# Side-chain changes in a nanobody against an NlpC/P60 protein

The target is an NlpC/P60 domain-containing protein from Gammaproteobacteria.

Target sequence: MLFRALGLVGTPYRYGGNTPDSGFDCSGLIGYVYRDAAGIALPRSTRELISLRAPSVKREALQAGDLVFFATAGGGKVSHAGIYVGEGRFVHAPSSGGTVRLDSLSTAYWLKSYIDAKRVLSPDRLARTP

Starting nanobody, numbered sequentially along the chain: EVQLVESGGGLVQPGRSLTLSCAASGFTSNNPAAGWYRQAPGKQRELVAAIFQDFTFVIDSVRGRFTISRDNAKNSIYLQMNSLRPEDTALYYCARHDRRGGPSLGNFYWGQGTQVTVSS

Co-folded model of the target and the binder:
Amino acid sequence: MLFRALGLVGTPYRYGGNTPDSGFDCSGLIGYVYRDAAGIALPRSTRELISLRAPSVKREALQAGDLVFFATAGGGKVSHAGIYVGEGRFVHAPSSGGTVRLDSLSTAYWLKSYIDAKRVLSPDRLARTP
Amino acid sequence: EVQLVESGGGLVQPGRSLTLSCAASGFTSNNPAAGWYRQAPGKQRELVAAIFQDFTFVIDSVRGRFTISRDNAKNSIYLQMNSLRPEDTALYYCARHDRRGGPSLGNFYWGQGTQVTVSS
């Protein structure tokens, strides 16, 4: 999981994209990494991802692999998501960034927009795959 | 031809330190995700530490004891292992992602491993 997410940094952003060759949008990146690393099919949209029947995770209890969610357009409504990789960092495909990026949850922008996190896989399963 | 060569393993007493090294050659990526996995007898291989650019990560069971680092000039990564415990006994593998050509993103490469044994 972790190595696969980090290995995609620099891949072009593409609205509707969900493969390394075509590029990624935010939920397409998440779907690809989970399918590739764990064989899990996740919903395609950020609204469906935040609605998953998976435990919500408090910010201080984040672990690598957890999904992090943001309201980048304001109003508390989810509009963006990424994969937490540990040490306050996450991998995501922002539309404004041009490429898949590794960013920090502690920056003012991401801190203000952060709204939730979900744990889809146990830490043990994530540690067993690159 | 790509190679990953681990070294620095050995037999040590509990509480001692070891430094593992992994030299890489033949890779085309300039700043790949890389790290260390370990496999204890009868167990599945598990992640220990990862490094990418300025990002480093270690698993909770080794946090505060193990440190991963990289020397780009030597194309090498290292694992400093302090306060070793018997449960750290394992075969330690260097791992590296590389975006070598083709329609899919990169390959994931492993070395042969270096044995670390922590015993009285």
């Amino acid at each position: 999981m972790l190595f696969r997410a980090l290995g995609l940094v620099g891949t072009p952003y593409r609205y509707g994209g969900n493969t390394p060759d075509s590029g990624f949008d935010c939920s397409g990146l998440i779907g690809y990494v989970y399918r590739d690393a764990a064989g899990i099919a996740l919903p395609r949209s950020t609204r469906e991802l935040i609605s998953l029947r998976a435990p919500s995770v408090k910010r201080e209890a984040l672990q690598a692999g957890d999904l992090v969610f943001f309201a980048t357009a304001g109003g508390g409504k989810v509009s963006h998501a990424g994969i937490y990789v540990g040490e306050g960092r996450f991998v995501h495909a922002p539309s404004s960034g041009g490429t898949v990026r590794l960013d920090s949850l502690s920056t003012a922008y991401w801190l203000k927009s952060y709204i939730d996190a979900k744990r889809v896989l146990s830490p043990d399963r994530l540690a067993r795959t690159p | 031809e790509v190679q990953l060569v681990e070294s620095g393993g050995g037999l040590v007493q509990p509480g001692r330190s070891l430094t593992l090294s992994c030299a890489a050659s033949g890779f085309t990526s300039n700043n790949p995700a890389a790290g260390w996995y370990r496999q204890a007898p009868g167990k599945q291989r598990e992640l220990v530490a990862a490094i990418f650019q300025d990002f480093t990560f270690v698993i909770d069971s080794v946090r505060g004891r193990f440190t991963i680092s990289r020397d780009n000039a030597k194309n090498s990564i290292y694992l400093q292992m302090n306060s070793l415990r018997p449960e750290d006994t394992a075969l330690y593998y260097c791992a590296r992602h590389d975006r070598r050509g083709g329609p899919s993103l990169g390959n994931f490469y492993w070395g042969q491993g270096t044995q670390v044994t922590v015993s009285s």

Every structure and every effect on binding described here comes from computation, not from experiment.

## 1. Positions 35, 55, 99 and 103

The first candidate has serine in place of Gly35, glutamate in place of Phe55, aspartate in place of Arg99 and glutamate in place of Pro103. It is predicted to be severely damaging.

In the starting nanobody, Phe55 of CDR2 lies against target Leu2, Leu6, Val85, Gly86, Glu87, Arg89 and Leu102, while Arg99 of CDR3 hydrogen-bonds to target Thr11 and the Gly7 backbone. Acidic replacements probably suit neither role, but the candidate cannot be placed reliably. The starting sequence remains the working design.

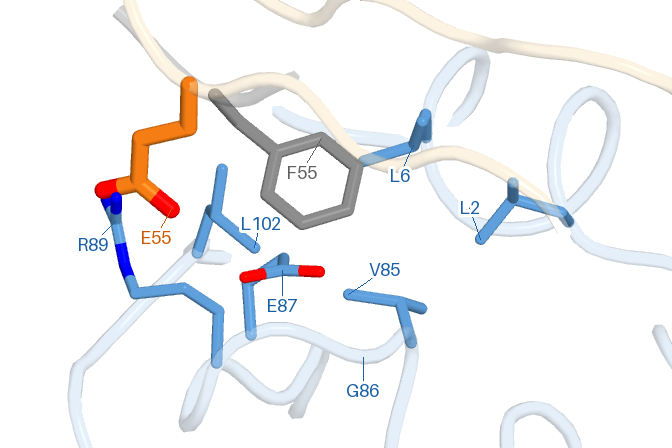
Glutamate (orange) in place of Phe55 (gray), overlaid on the earlier pose, with target residues including Leu6, Glu87 and Leu102 in blue. Throughout, dashed lines are the polar contacts of just the one model drawn; the text counts only contacts that most of the models share.

## 2. Positions 34 and 57

Glutamine in place of Ala34, with tyrosine in place of Phe57, is predicted to be neutral. Either residue at CDR1 position 34 only grazes target Phe3. In CDR2, the ring at 57 stays against target Leu2 and trades Ala64 for Gly86, apparently an even exchange. Neither change is kept.

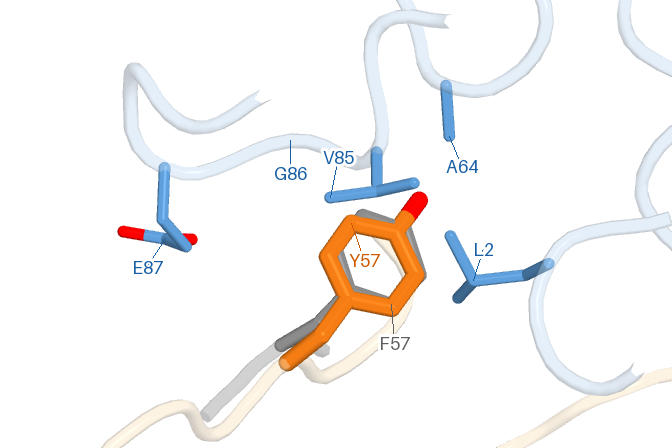
Tyrosine in place of Phe57, with target Leu2, Ala64 and Gly86.

## 3. Position 34

With only glutamine in place of Ala34, the modelled interaction is essentially unchanged. Nanobody His97 gains contact with target Phe3 and Arg4, including a hydrogen bond to the Phe3 backbone, while Arg99 loses its bond to target Gly7. These shifts may cancel, and alanine stays.

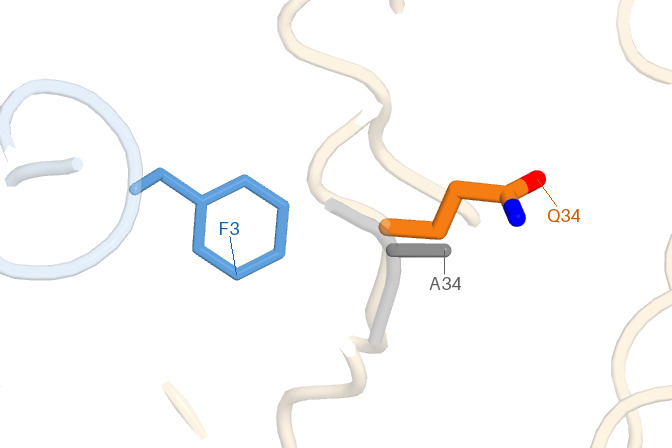
Glutamine in place of Ala34, with target Phe3.

## 4. Positions 52, 54, 55 and 103

This candidate carries valine in place of Phe52, methionine in place of Asp54, and isoleucine in place of both Phe55 and Pro103. The modelled interaction gets much weaker, and the set is dropped.

No dependable pose emerges. In the working design, Phe52 covers target Leu6, Val9 and Leu102, and Asp54 forms a salt bridge with target Arg89. The replacements remove that charge and both CDR2 rings, suggesting that hydrophobicity alone is not enough.

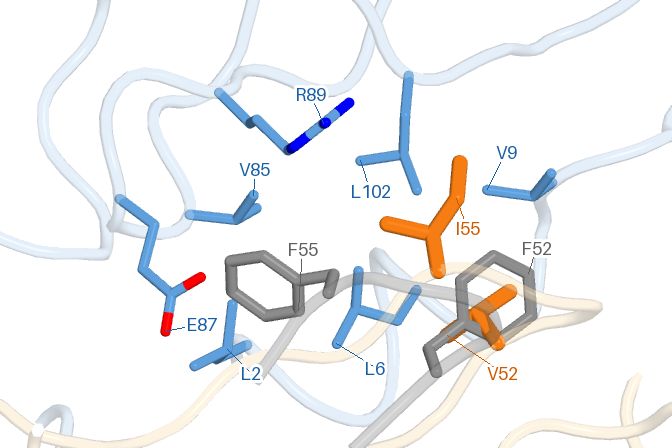
Isoleucine in place of Phe55 and valine in place of Phe52, with target Leu6, Val9 and Leu102.

## 5. Positions 33, 55, 103 and 105

Serine in place of Ala33, glutamine in place of Phe55, asparagine in place of Pro103 and glutamate in place of Leu105 are together predicted to be highly deleterious.

Ala33 and Phe55 both touch target Leu6 in the working design, whereas the two CDR3 residues have no steady partner. Polar groups beside that leucine are a plausible cause, although the new binding geometry is uncertain. None is retained.

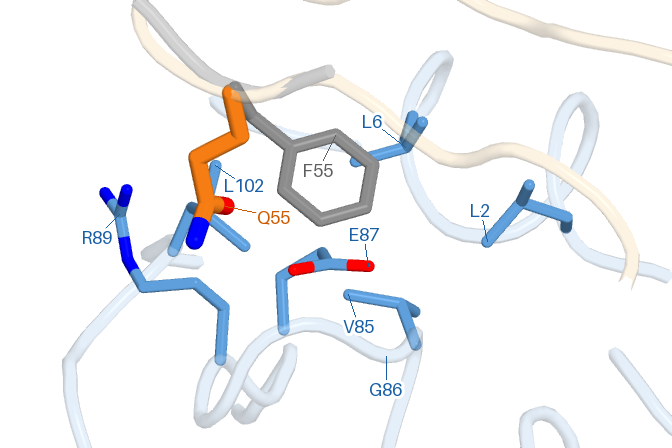
Glutamine in place of Phe55, overlaid on the earlier pose, with target Leu6, Val85 and Leu102.

## 6. Position 33

Leucine in place of Ala33 is predicted to be beneficial. Alanine at this CDR1 position reaches only target Leu6, while leucine also reaches Phe3, probably burying more of the hydrophobic helix face that bears them. Leu33 enters the working design.

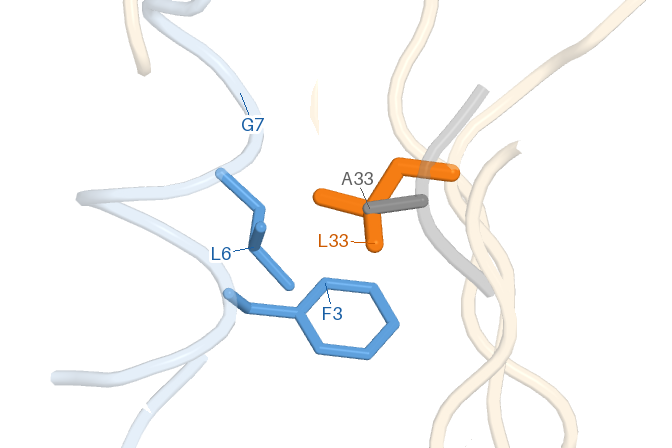
Leucine in place of Ala33, with target Phe3, Leu6 and Gly7.

## 7. Positions 33 and 50

With valine in place of Leu33 and isoleucine in place of Ala50, the modelled interaction gets stronger.

Valine, though smaller, still meets target Phe3 and Leu6. In CDR2, isoleucine keeps alanine's contact with target Phe3 and adds Leu2. Framework Leu47 also settles against target Ala127, while Arg99 loses its bond to the target's Gly7 backbone. The two branched side chains may fit the helix better as a pair, and both are carried forward.

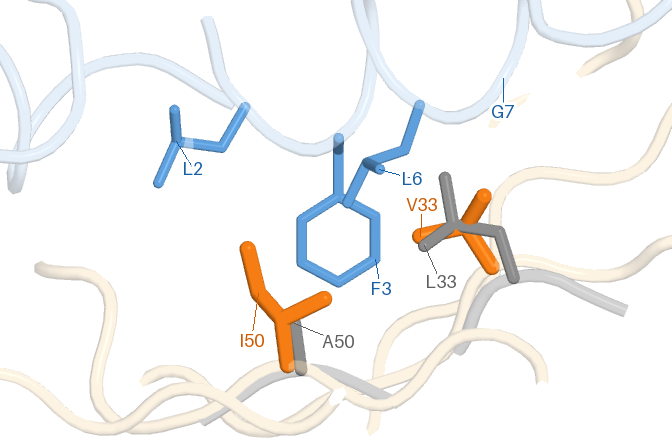
Valine in place of Leu33 and isoleucine in place of Ala50, with target Leu2, Phe3 and Leu6.

## 8. Position 34

In this new background, glutamine in place of Ala34 is predicted to be tolerated, without gain. Like alanine, it merely brushes target Phe3, and it is not adopted.

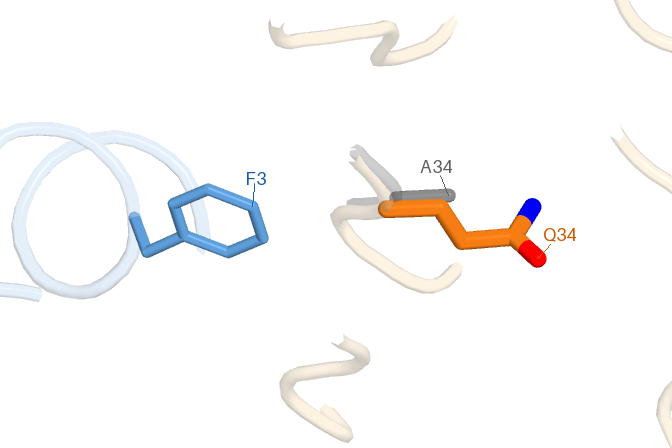
Glutamine in place of Ala34, shown with target Phe3.

## 9. Positions 50 and 54

Valine in place of Ile50, with isoleucine in place of Asp54, is predicted to be deleterious. The shorter valine keeps target Phe3 but loses Leu2, and uncharged Ile54 gives up the salt bridge to target Arg89 without finding another partner. Either loss could be responsible, so Ile50 and Asp54 both remain plausible contributors, and both stay.

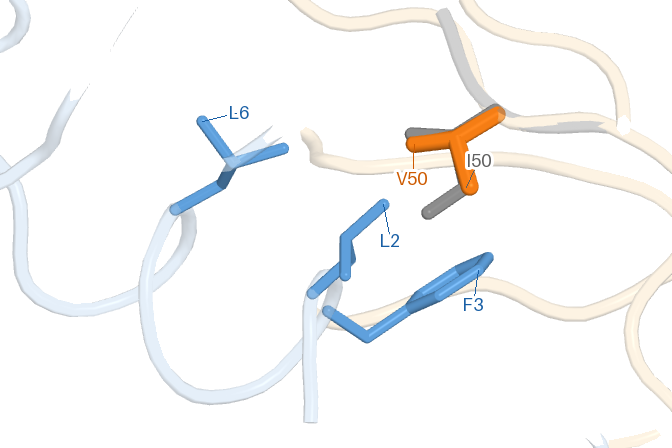
Valine in place of Ile50, with target Leu2, Phe3 and Leu6.

## 10. Positions 33 and 55

Glutamine in place of Val33 and methionine in place of Phe55 make the modelled interaction far weaker, and are discarded. No trustworthy pose results. Glutamine would bring an amide to target Phe3 and Leu6, and flexible methionine may be a poor substitute for a flat ring against target Leu6, Val85 and Leu102.

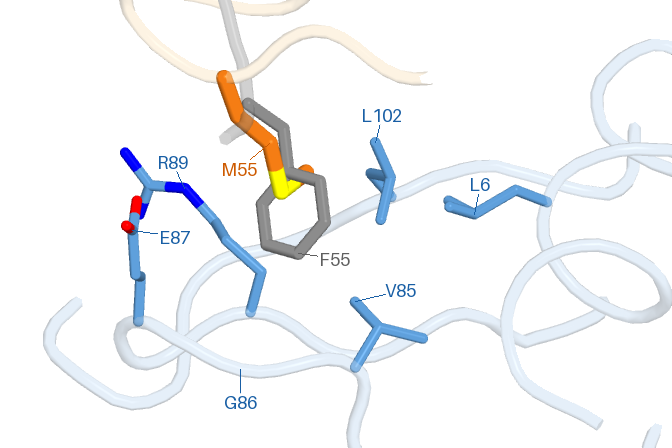
Methionine in place of Phe55, with target Leu6, Val85 and Leu102.

## 11. Position 97

Tyrosine in place of His97 is predicted to be advantageous. Histidine at this CDR3 position touches only target Gly7, whereas tyrosine extends along the helix to Phe3 and Arg4 as well. The larger ring's coverage seems to outweigh a lost contact between nanobody Leu47 and target Phe3. Tyr97 joins the working design.

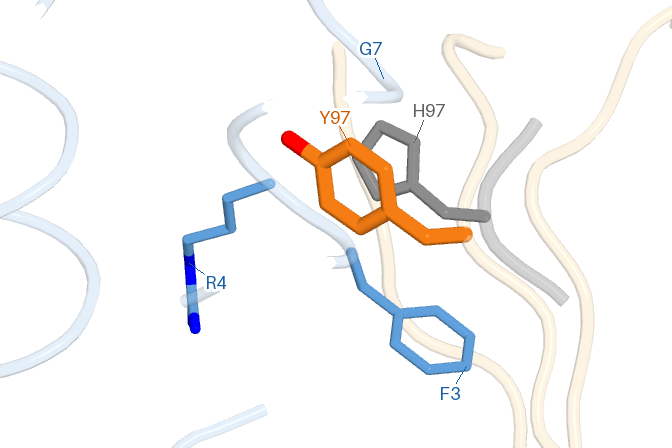
Tyrosine in place of His97, with target Phe3, Arg4 and Gly7.

## 12. Positions 33, 55, 97 and 99

Here the nanobody has aspartate in place of Val33, tyrosine in place of Phe55, tryptophan in place of Tyr97 and asparagine in place of Arg99. The combination is predicted to be very damaging and is set aside.

The nanobody adopts a different pose, in which all four positions leave the target's first helix. Asp33 pairs with target Arg89, Tyr55 retains only target Glu87, Trp97 moves to target Val9 and Leu102, and Asn99 meets target Ser104. The cost of burying aspartate against the hydrophobic helix may contribute to the shift.

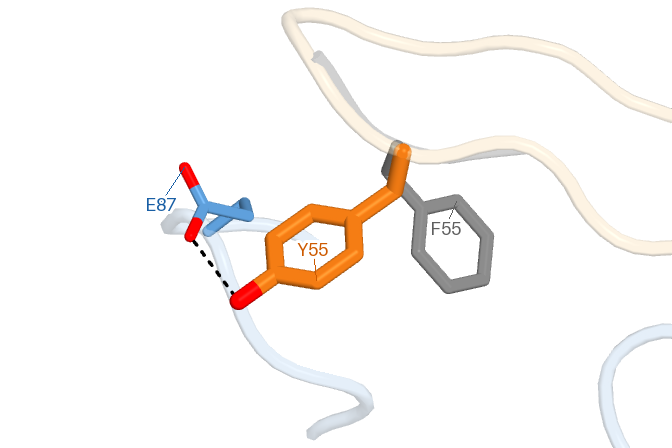
Tyrosine in place of Phe55, with target Glu87 and the earlier nanobody overlaid on the new pose.

## 13. Positions 35 and 54

With alanine in place of Gly35 and arginine in place of Asp54, the modelled interaction gets much weaker.

Arginine ends the salt bridge and brings a like charge near target Arg89. Alanine presses on target Phe3, which glycine scarcely reaches, and framework Tyr37 loses target Pro130. Repulsion, crowding or both may be at work, and neither change is kept.

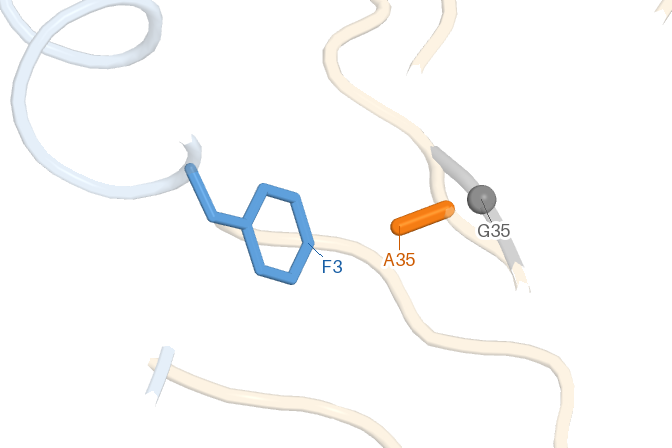
Alanine in place of Gly35, with target Phe3.

## 14. Positions 55 and 104

Aspartate in place of Phe55, with alanine in place of Ser104, is predicted to be strongly deleterious.

Asp55 forms a salt bridge with target Arg89 but gives up the ring's broad packing. Nanobody position 104 trades target Pro20 and Asp21 for a backbone hydrogen bond to target Tyr32. Other CDR3 contacts appear, but the framework's Gln44 and Leu47 lose their hydrogen bonds to target Arg128 and Ala127. The gains apparently cannot offset the losses, and the working design stands.

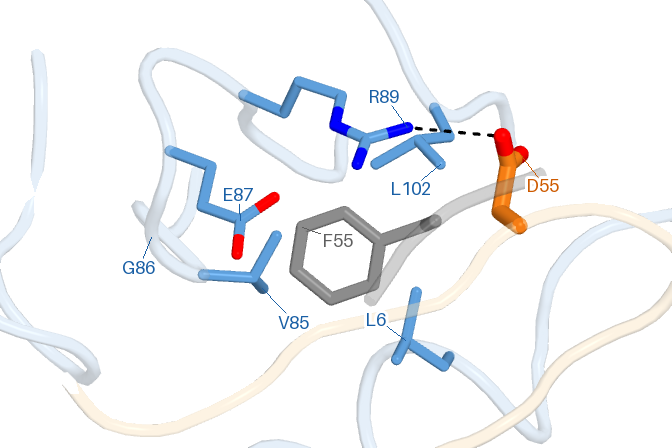
Aspartate in place of Phe55, with target Leu6, Arg89 and Leu102.

## 15. Position 102

Tyrosine in place of Gly102 is predicted to be neutral. Neither residue at this CDR3 position holds a steady contact, although neighbouring Pro103 now touches target Asp21. Glycine stays.

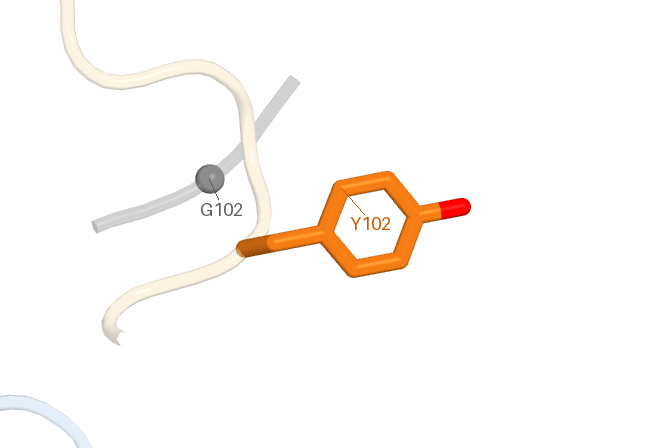
Tyrosine in place of Gly102, with the earlier nanobody overlaid on the new pose and no target residue near enough to draw.

## 16. Position 34

Glutamine in place of Ala34, now alongside Tyr97, leaves the modelled interaction about the same. Contact with target Phe3 remains marginal despite the longer side chain, and the change is not taken up.

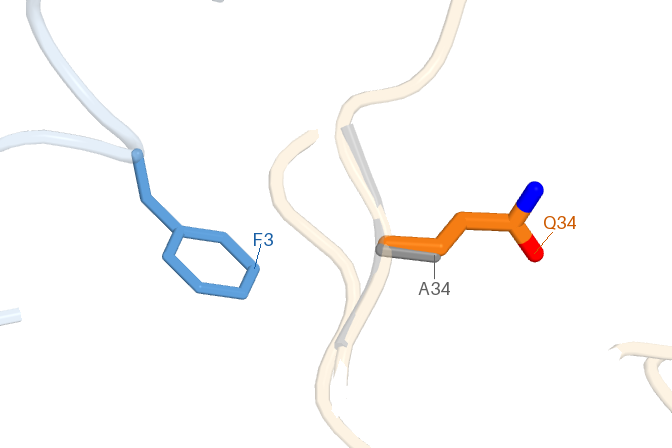
Glutamine in place of Ala34, with target Phe3 drawn.

## 17. Positions 34, 57, 100 and 102

This candidate combines glutamine in place of Ala34, arginine in place of Phe57, proline in place of Arg100 and tyrosine in place of Gly102. It is predicted to be beneficial, and all four changes are kept.

Position 57 leaves target Leu2, Ala64 and Gly86 to rest against Glu87, whose charge complements arginine. Tyr102, unlike glycine, lies against target Thr11, Pro12, Pro20 and Asp21 and hydrogen-bonds to the Asp21 backbone. Arg99 gains a bond to the target's Pro20 backbone, Pro103 reaches target Asp21, and Ile50 adds target Leu6.

Gln34 still only skims target Phe3, and position 100 has no steady partner before or after. Proline may shape CDR3 so that Tyr102, neutral alone, can engage, but no single change can be given the credit.

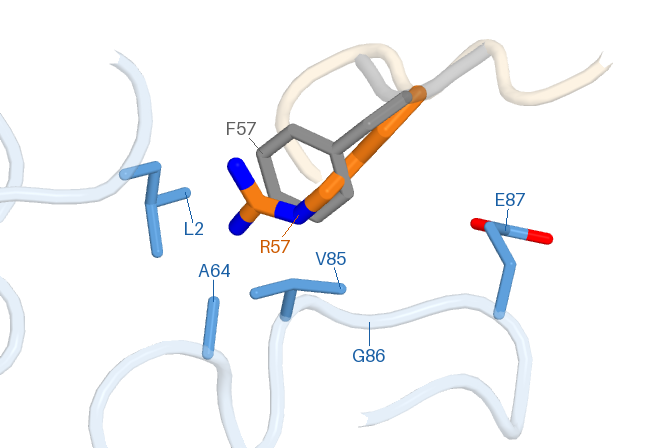
Arginine in place of Phe57, with target Leu2, Ala64, Gly86 and Glu87.

## 18. Position 56

Arginine in place of Thr56 is predicted to be neutral. Both side chains at this CDR2 position make only glancing contact with target Glu87, so the added charge yields no salt bridge. Threonine stays.

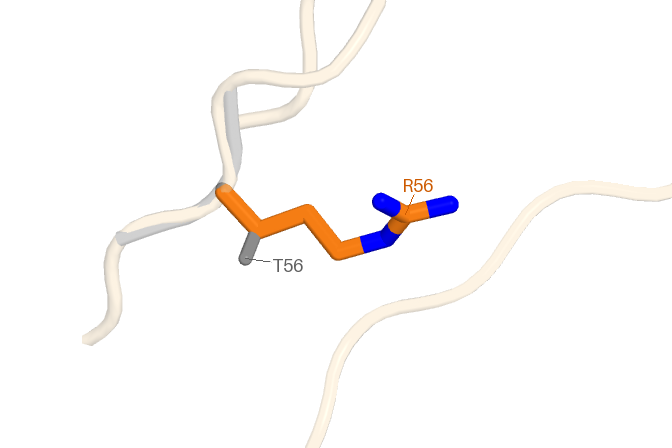
Arginine in place of Thr56, with no target residue near enough to draw.

## What the predictions favor

Candidate 17 is the best overall, with a confidently modelled interface and a predicted interaction far stronger than at the start. It differs from the starting nanobody by Val33, Gln34, Ile50, Arg57, Tyr97, Pro100 and Tyr102.

Final sequence: EVQLVESGGGLVQPGRSLTLSCAASGFTSNNPVQGWYRQAPGKQRELVAIIFQDFTRVIDSVRGRFTISRDNAKNSIYLQMNSLRPEDTALYYCARYDRPGYPSLGNFYWGQGTQVTVSS

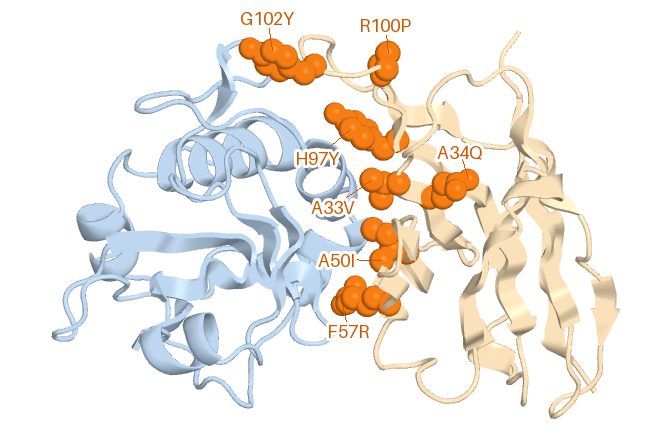
The final complex, with the target in pale blue, the nanobody in pale orange and the changed side chains as orange spheres.

The predictions favor close packing around target Leu2, Phe3 and Leu6, supplied by branched aliphatic residues at nanobody positions 33 and 50, tyrosine at 97 and the retained phenylalanines at 52 and 55. Around this core, Asp54 and Arg63 pair with target Arg89 and Glu87, while framework Tyr37, Gln44, Leu47 and Trp110 hold the target's C-terminal end. Arg99 and Tyr102 extend the interface to the target loops around Thr11 and Pro20, although the tyrosine engages only alongside other changes. Positions 34 and 56 appear indifferent to the replacements tried.

The predictions argue against polar or charged residues at 33, removal of the negative charge at 54 and replacement of Phe55. Every candidate with one of these changes fares worse, though each also carries other changes, so the warnings rest on a consistent pattern and not on isolated tests.